# Mutating a nanobody against a Campylobacter glycosyltransferase family A protein

Target, a Campylobacter glycosyltransferase family A protein (possibly one domain): MNNFKIGIIVAVYNSYPYIKKCVESLINQTYQNIEICLVNDGSTDKDTLDFLNNVINIDDRIIVINKPNGGAGSARNVGIDYFNNIKANIIGGGVRLCNVCR

Starting nanobody, numbered sequentially along the chain: QVQLQESGGGSVQAGGSLRLSCVASGSIGTIALMDWYRQAPGKQRELVAGINDDGKTKYGDFVKGRFTISRDNAKNTVYLQMDSLKPEDTAVYYCAALIRYSRRYYNEYWGHGTQVTVSS

This is the structural model for those sequences.
């Protein structure tokens, strides 16, 4: 059975507790062969930052990229760059943008 | 913290060459990706070139073989050799780095930019 890895990009900006619900839904979805790239677009909210500092302990498919604030489009571009230039050999199922986790 | 410092910008006539440098300093983890971007007034920022820690390179379509990115890991420096410059290459050129601090934590950093001006 072909089980291609899908990269998932989530732009994060001051979105706790919604980011927690988003991550939980991604982890529990039917298709398990995923890598989740959370791109922190310069969040300033303590609860969001605390979540992001601990989120890799929830699931080993999660990575975090912190960047200066630049808007959701810039955050998504960083995630695309990550998958295309660092993880290109792993992602056979393509890259998806998660709009649910605003 | 990490600081990126661009240098090598300036003015040149069409057909000329410039070499840009970007030096990373500070609390440097592993530099996973180093990129050059450019932005002309009224235009969106666009990728010029990138190089990852394996030495794999990427170029924007407009480059068409005129620019070459390289890195010197010992100096934490990336270079952009720009040849056959055209007036449309006039822009502020920015260095960006994606730095890995652990297997699953990265930070992106940006330089302040260096002006490149190409006159006809």

Every structure and outcome here comes from computational prediction, not from an experiment.

## Round 1: L33I/D35A/Y105E/N107D

The binder's L33 touches target N85, and its D35 lies near the like-charged target D81. In CDR3, Y105 lies against target N53, I56 and V64 and hydrogen-bonds to the L52 and N53 backbone, while N107 hydrogen-bonds to target N66.

The variant ranks far below the starting design. I33 adds target I86, A35 loses contact, D107 keeps its bond, and E105 retains only I56. Putting a carboxylate beside a hydrophobic patch may outweigh any relief from removing D35.

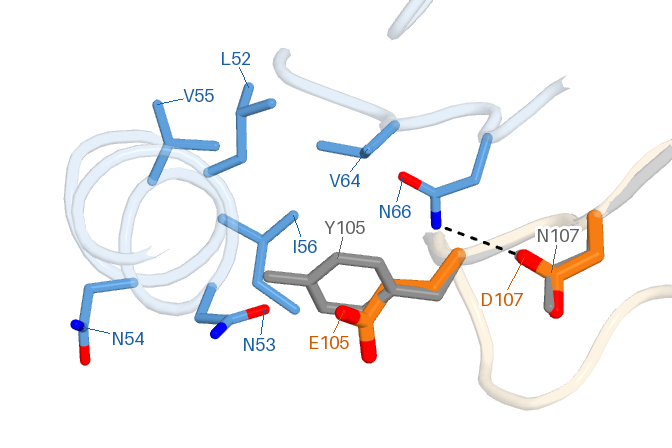
Y105E and N107D near target N53, I56, V64 and N66, with old side chains gray, new ones orange and target residues blue. These views use one predicted model apiece and draw its polar contacts as dashes; only those that persist from model to model count as bonds in the text.

## Round 2: Y105F/N107H

These mutations remove the hydroxyl of binder Y105 and replace the amide that bonds to target N66.

The ranking is essentially unchanged. F105 still covers target N53, I56 and V64, and H107 bonds to the N66 backbone. The tyrosine's hydrogen bonds appear dispensable.

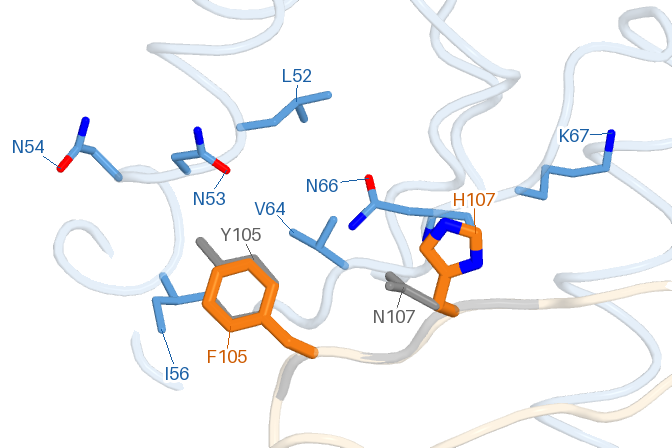
Y105F and N107H beside target N53, I56, V64 and N66.

## Round 3: K58R/Y105L

K58, in CDR2, rests against target N85, while Y105 spans target N53, I56 and V64.

This pair ranks higher and becomes the current lead. R58 keeps the N85 contact, and L105 touches only V64. A smaller hydrophobic side chain seems sufficient at 105, though the contacts explain neither the gain nor which mutation supplies it.

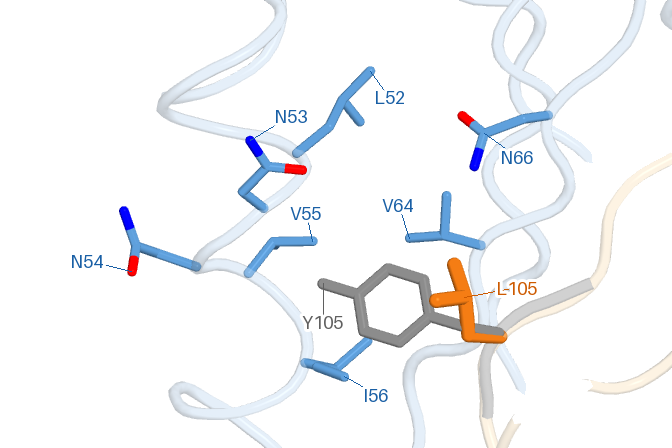
Y105L near target N53, I56 and V64.

## Round 4: A32D/R104H/Y106W/E108Q

Binder A32 grazes target I86, and R104 reaches target I56, D60 and I63. Y106 covers target I63, I65 and Y82, and E108 touches target K67. The backbone at 104, 106 and 108 pairs with the target strand at V64 and N66.

The variant outperforms the current lead in silico, and all four mutations carry forward. Strand pairing persists, H104 hydrogen-bonds to target D60 and the I62 backbone, and D32 and L98 settle against I86. W106 and Q108 keep their predecessors' partners. The histidine's bonds may help, but no mutation is isolated.

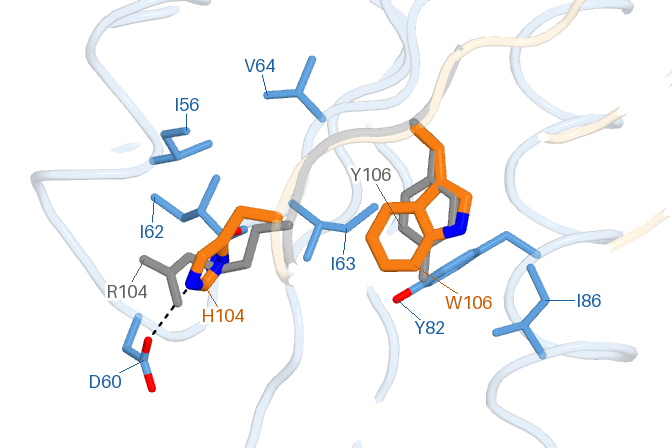
Y106W and R104H among target I56, D60, I62, I63 and Y82.

## Round 5: D32S/R58S

Binder D32 contacts target I86, and R58 lies along target N85.

With serine at both, the design is predicted to bind more weakly. S32 still meets I86, but S58 hardly reaches N85, and binder L33 loses a contact with I86. Serine may be too short at 58.

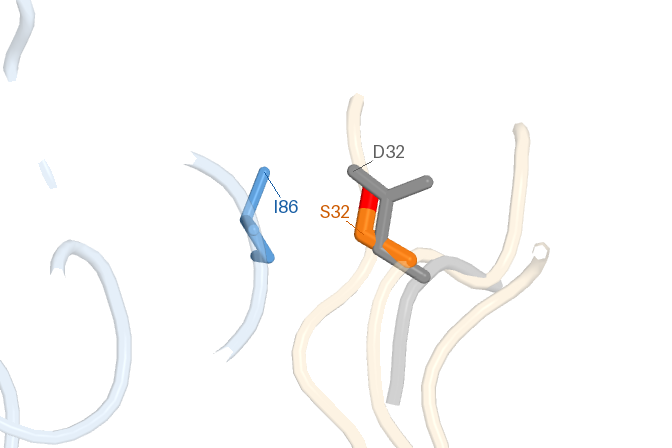
D32S next to target I86.

## Round 6: D54E/W106Y

Binder D54 has no lasting target contact, whereas W106 covers target I63, I65 and Y82.

The result ranks level with the current lead, which stays. E54 remains free, Y106 keeps the same partners, and R58 forms a salt bridge with target D81. Either ring seems to suit this largely hydrophobic patch.

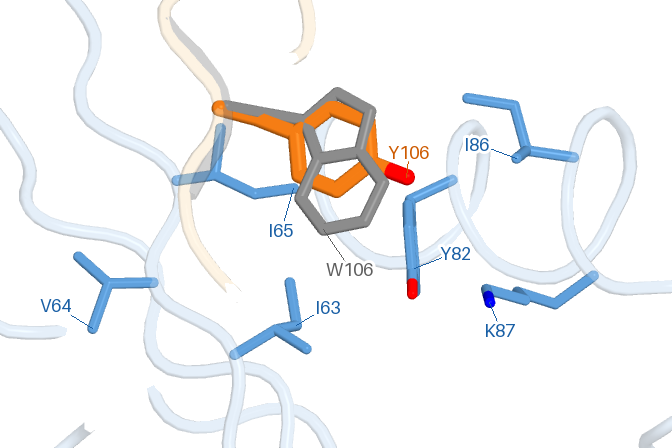
W106Y against target I63, I65 and Y82.

## Round 7: L33D/R58Y/L105P/W106F

Binder L33 touches target N85 and I86, and R58 shares N85. L105 meets target V64, beside W106 on its hydrophobic patch.

This combination ranks far worse, and no reliable complex emerges. Proline might distort the pairing strand, and aspartate is a poor neighbour for I86, but these remain guesses.

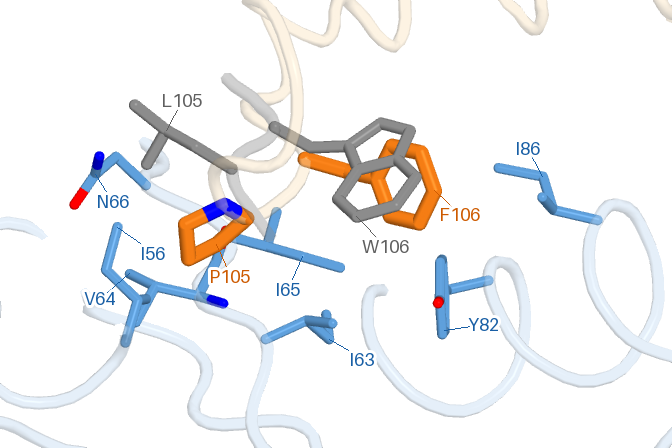
W106F and L105P, overlaid on the earlier design's pose, near target I63, V64, I65 and Y82.

## Round 8: H104K/L105Y/W106M/N107Q

These consecutive CDR3 residues follow the target strand: H104 bonds to D60 and I62, L105 touches V64, W106 covers I63, I65 and Y82, and N107 bonds to N66.

Predicted binding is much weaker. K104 gains a salt bridge with target D60 but loses the I62 bond, Y105 and Q107 bond to N66, and M106 gives up I63. Backbone pairing survives, which suggests that side-chain fit, perhaps the ring at 106, also matters.

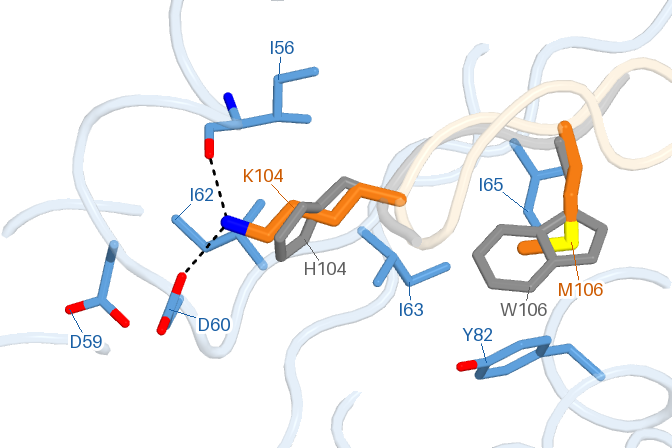
H104K and W106M near target D60, I62, I63, I65 and Y82.

## Round 9: T30I/D32A/R103P/W106Y

Binder T30 makes no steady contact, D32 touches target I86, R103 skims target I63, and W106 covers I63, I65 and Y82.

The design ranks about the same, and nothing is adopted. Each replacement behaves like its predecessor, although binder L98 loses target I86. These substitutions appear tolerable together.

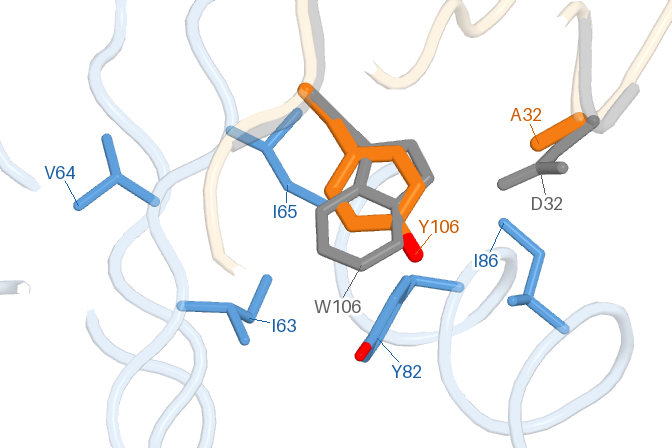
W106Y and D32A near target I63, I65, Y82 and I86.

## Round 10: L33K/R103D/L105F/Q108G

Binder L33 contacts target N85 and I86, R103 brushes I63, and L105 touches V64. Q108 pairs with the target's N66 backbone and lies against K67.

The variant underperforms badly in silico, with no trustworthy placement on the target. Glycine may loosen the paired strand, or lysine may fit poorly beside I86; the effects cannot be separated.

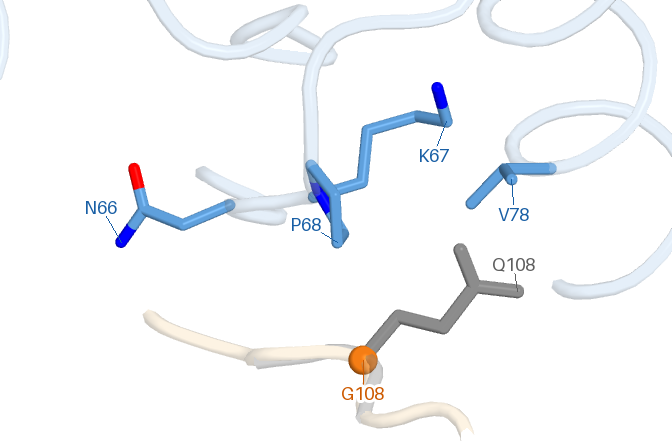
Q108G, superimposed on the earlier design's pose, beside target N66, K67 and P68.

## Round 11: L33Q/R58G/L98F/L105A

Binder L33, R58 and L98 gather around target N85 and I86, while L105 sits against target V64.

The ranking falls far below the current lead's. Q33 keeps its partners and F98 adds target I65 and V78, but G58 and A105 make only faint contact, and H104 loses its I62 bond. Extra reach at 98 apparently cannot offset the losses, and may itself disturb the fit.

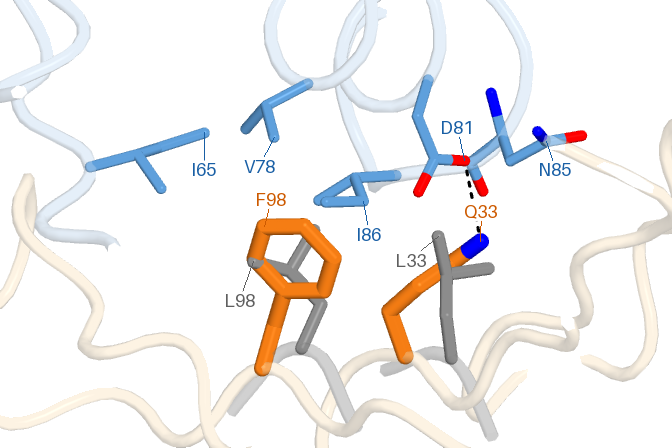
L33Q and L98F among target I65, V78, N85 and I86.

## Round 12: I28V/T30I/D54G/R103P

Binder I28, T30 and D54 have no steady target partners, and R103 only brushes target I63.

This set is predicted to bind more tightly and becomes the current lead. The new residues are just as peripheral, while R58 gains a salt bridge with target D81 and L33 loses I86. That bridge also appears in round 6 without a gain, so the contacts give no clear explanation. Altered loop shape is one possibility.

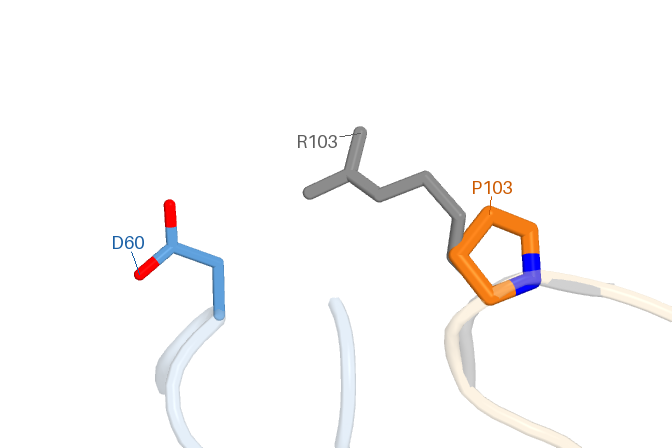
R103P shown with target D60.

## Round 13: D32M/L98M/H104M/N107L

Binder D32 and L98 touch target I86. H104 lies against target I56, D60 and I63 and bonds to the I62 backbone, while N107 bonds to N66.

The variant ranks much lower, and its binding mode is unresolved. Methionine and leucine cannot replace the side-chain hydrogen bonds at 104 and 107, which may contribute.

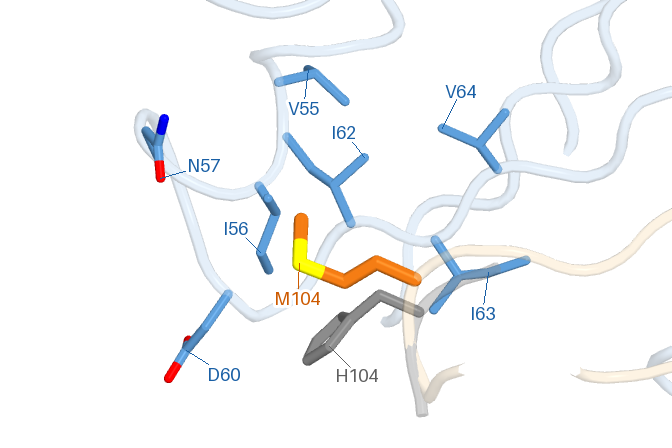
H104M, placed on the earlier design's pose, near target I56, D60, I62 and I63.

## Round 14: D32P/L98I/L105E/N107I

Here the binder residues being replaced are D32 and L98 at target I86, L105 at V64, and N107 at N66.

The design is predicted to bind far more weakly. P32 and I98 keep target I86, but E105 and I107 scarcely reach their partners, and H104 and W106 lose I63. A charge facing valine and a nonpolar group facing asparagine plausibly unsettle CDR3.

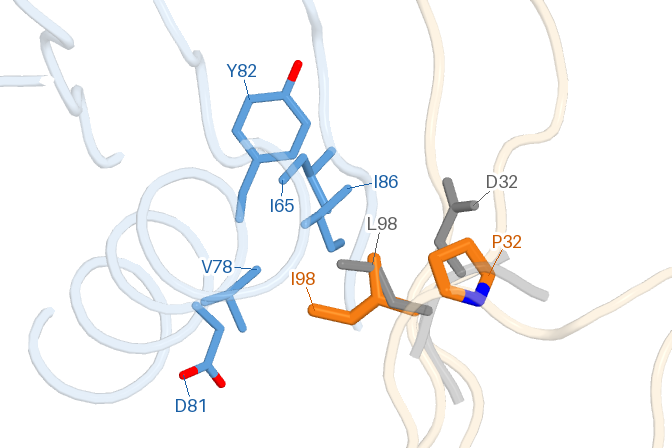
L98I and D32P near target I65, Y82 and I86.

## Round 15: D32A/L105Q

Binder D32 rests on target I86, and L105 on target V64.

The pair ranks worse. A32 keeps its contact, but Q105 only grazes V64 and H104 loses I63, although L98 and W106 gain neighbours. Because D32A is tolerated within round 9's set, the polar residue at 105 is the likelier cause.

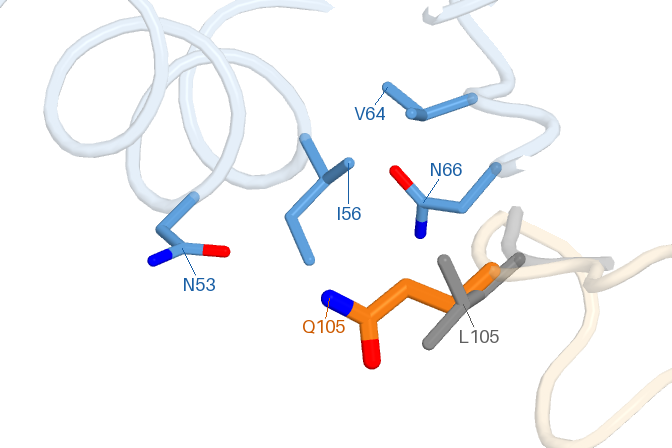
L105Q near target I56, V64 and N66.

## Round 16: D32W/L33Y/H104L/N107Q

In CDR1, D32 and L33 touch target I86 and N85 respectively. In CDR3, H104 and N107 bond to target I62 and N66.

This variant falls far behind in silico, and the prediction cannot dock it with confidence. Bulky rings may crowd the target helix, while leucine cannot make the histidine's side-chain bond.

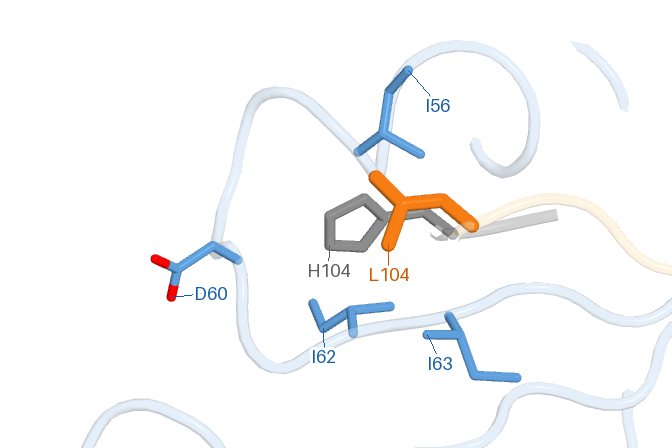
H104L beside target I56, D60, I62 and I63.

## Round 17: L98K/N107D

Binder L98 makes hydrophobic contact with target I86, and N107 hydrogen-bonds to target N66.

Together the mutations rank far lower and leave no dependable pose. Burying lysine near I86 could be costly, but N107D also features in round 1's large drop, so either may be responsible.

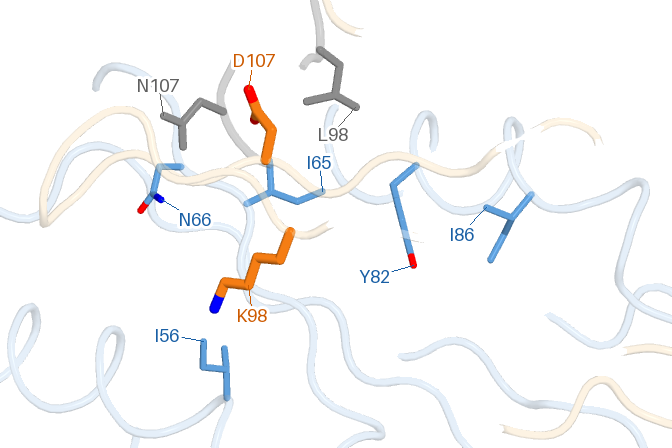
N107D and L98K near target I65, N66, Y82 and I86.

## Round 18: D32R/L33V/R58K/L98M

Binder D32 and L98 meet target I86, L33 touches N85, and R58 combines an N85 contact with the salt bridge to D81.

Predicted binding weakens sharply. R32 keeps target I86, V33 moves from N85 to I86, and M98 moves to I65. K58 loses the bridge and nearly leaves N85. Even conservative swaps seem to disrupt the fit around this helix, though the charge reversal at 32 may contribute.

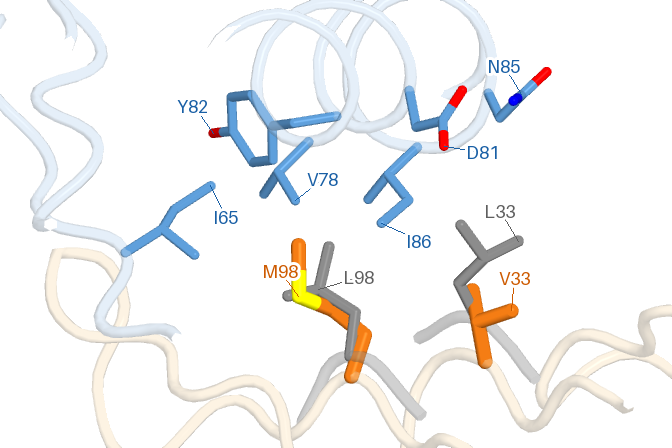
L98M and L33V among target I65, D81, N85 and I86.

## Round 19: R58G/L98W/W106F/Q108E

Binder R58 engages target D81 and N85, L98 touches I86, W106 covers I63, I65 and Y82, and Q108 lies against K67.

The variant ranks far worse, with no credible pose. Glycine cannot form the salt bridge, and tryptophan may be too large at 98, but neither explanation is tested alone.

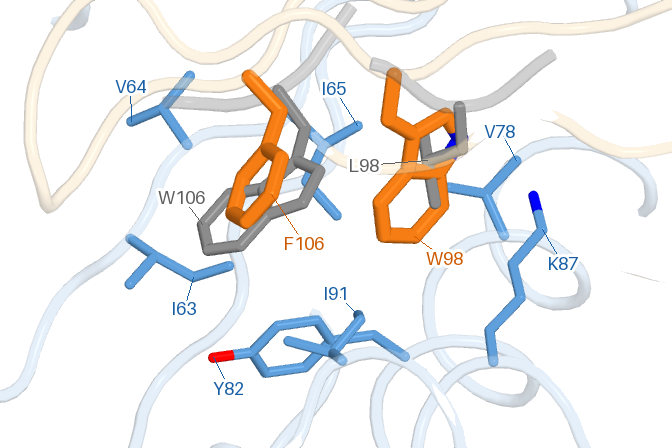
W106F and L98W near target I63, I65, V78 and Y82.

## What the predictions favor

The best design comes from round 12. It carries I28V/T30I/A32D/D54G/K58R/R103P/R104H/Y105L/Y106W/E108Q, ranks far above the start, and has a confidently predicted interface.

Its sequence: QVQLQESGGGSVQAGGSLRLSCVASGSVGIIDLMDWYRQAPGKQRELVAGINDGGKTRYGDFVKGRFTISRDNAKNTVYLQMDSLKPEDTAVYYCAALIRYSPHLWNQYWGHGTQVTVSS

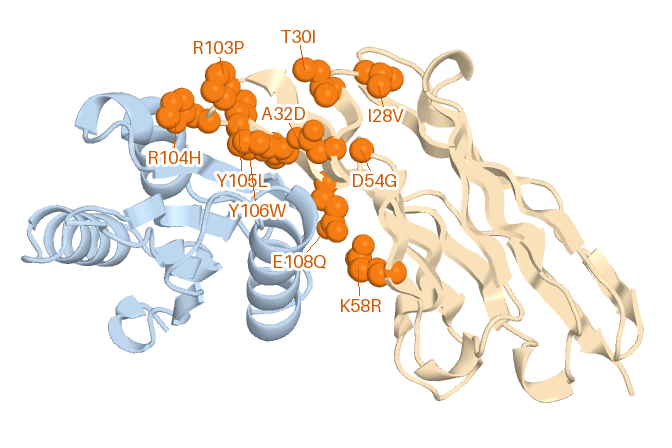
The whole final complex, with the target pale blue, the binder pale orange and side chains that differ from the start as orange spheres.

The predictions favor a CDR3 whose backbone at 104, 106 and 108 pairs with target V64 and N66. Along it, they favor histidine at 104 to bond with target I62, a hydrophobic residue such as leucine at 105 against V64, and tryptophan or tyrosine at 106 over I63, I65 and Y82. Position 107 suits asparagine, or possibly histidine, bonded to N66, and glutamine serves at 108 beside K67.

At the target helix, they favor arginine at binder position 58, reaching D81 and N85, and leucines at 33 and 98 against N85 and I86. Every variant replacing either leucine ranks far lower. Aspartate works at 32, with alanine apparently tolerated, and binder N52 bonds to the target's N85 backbone. Peripheral positions 28, 30, 54 and 103 leave room for change.

The predictions disfavor glutamate, glutamine or proline at 105, nonpolar residues at 104 or 107, and short side chains at 58. Because the mutations always come in groups, each of these preferences is an inference.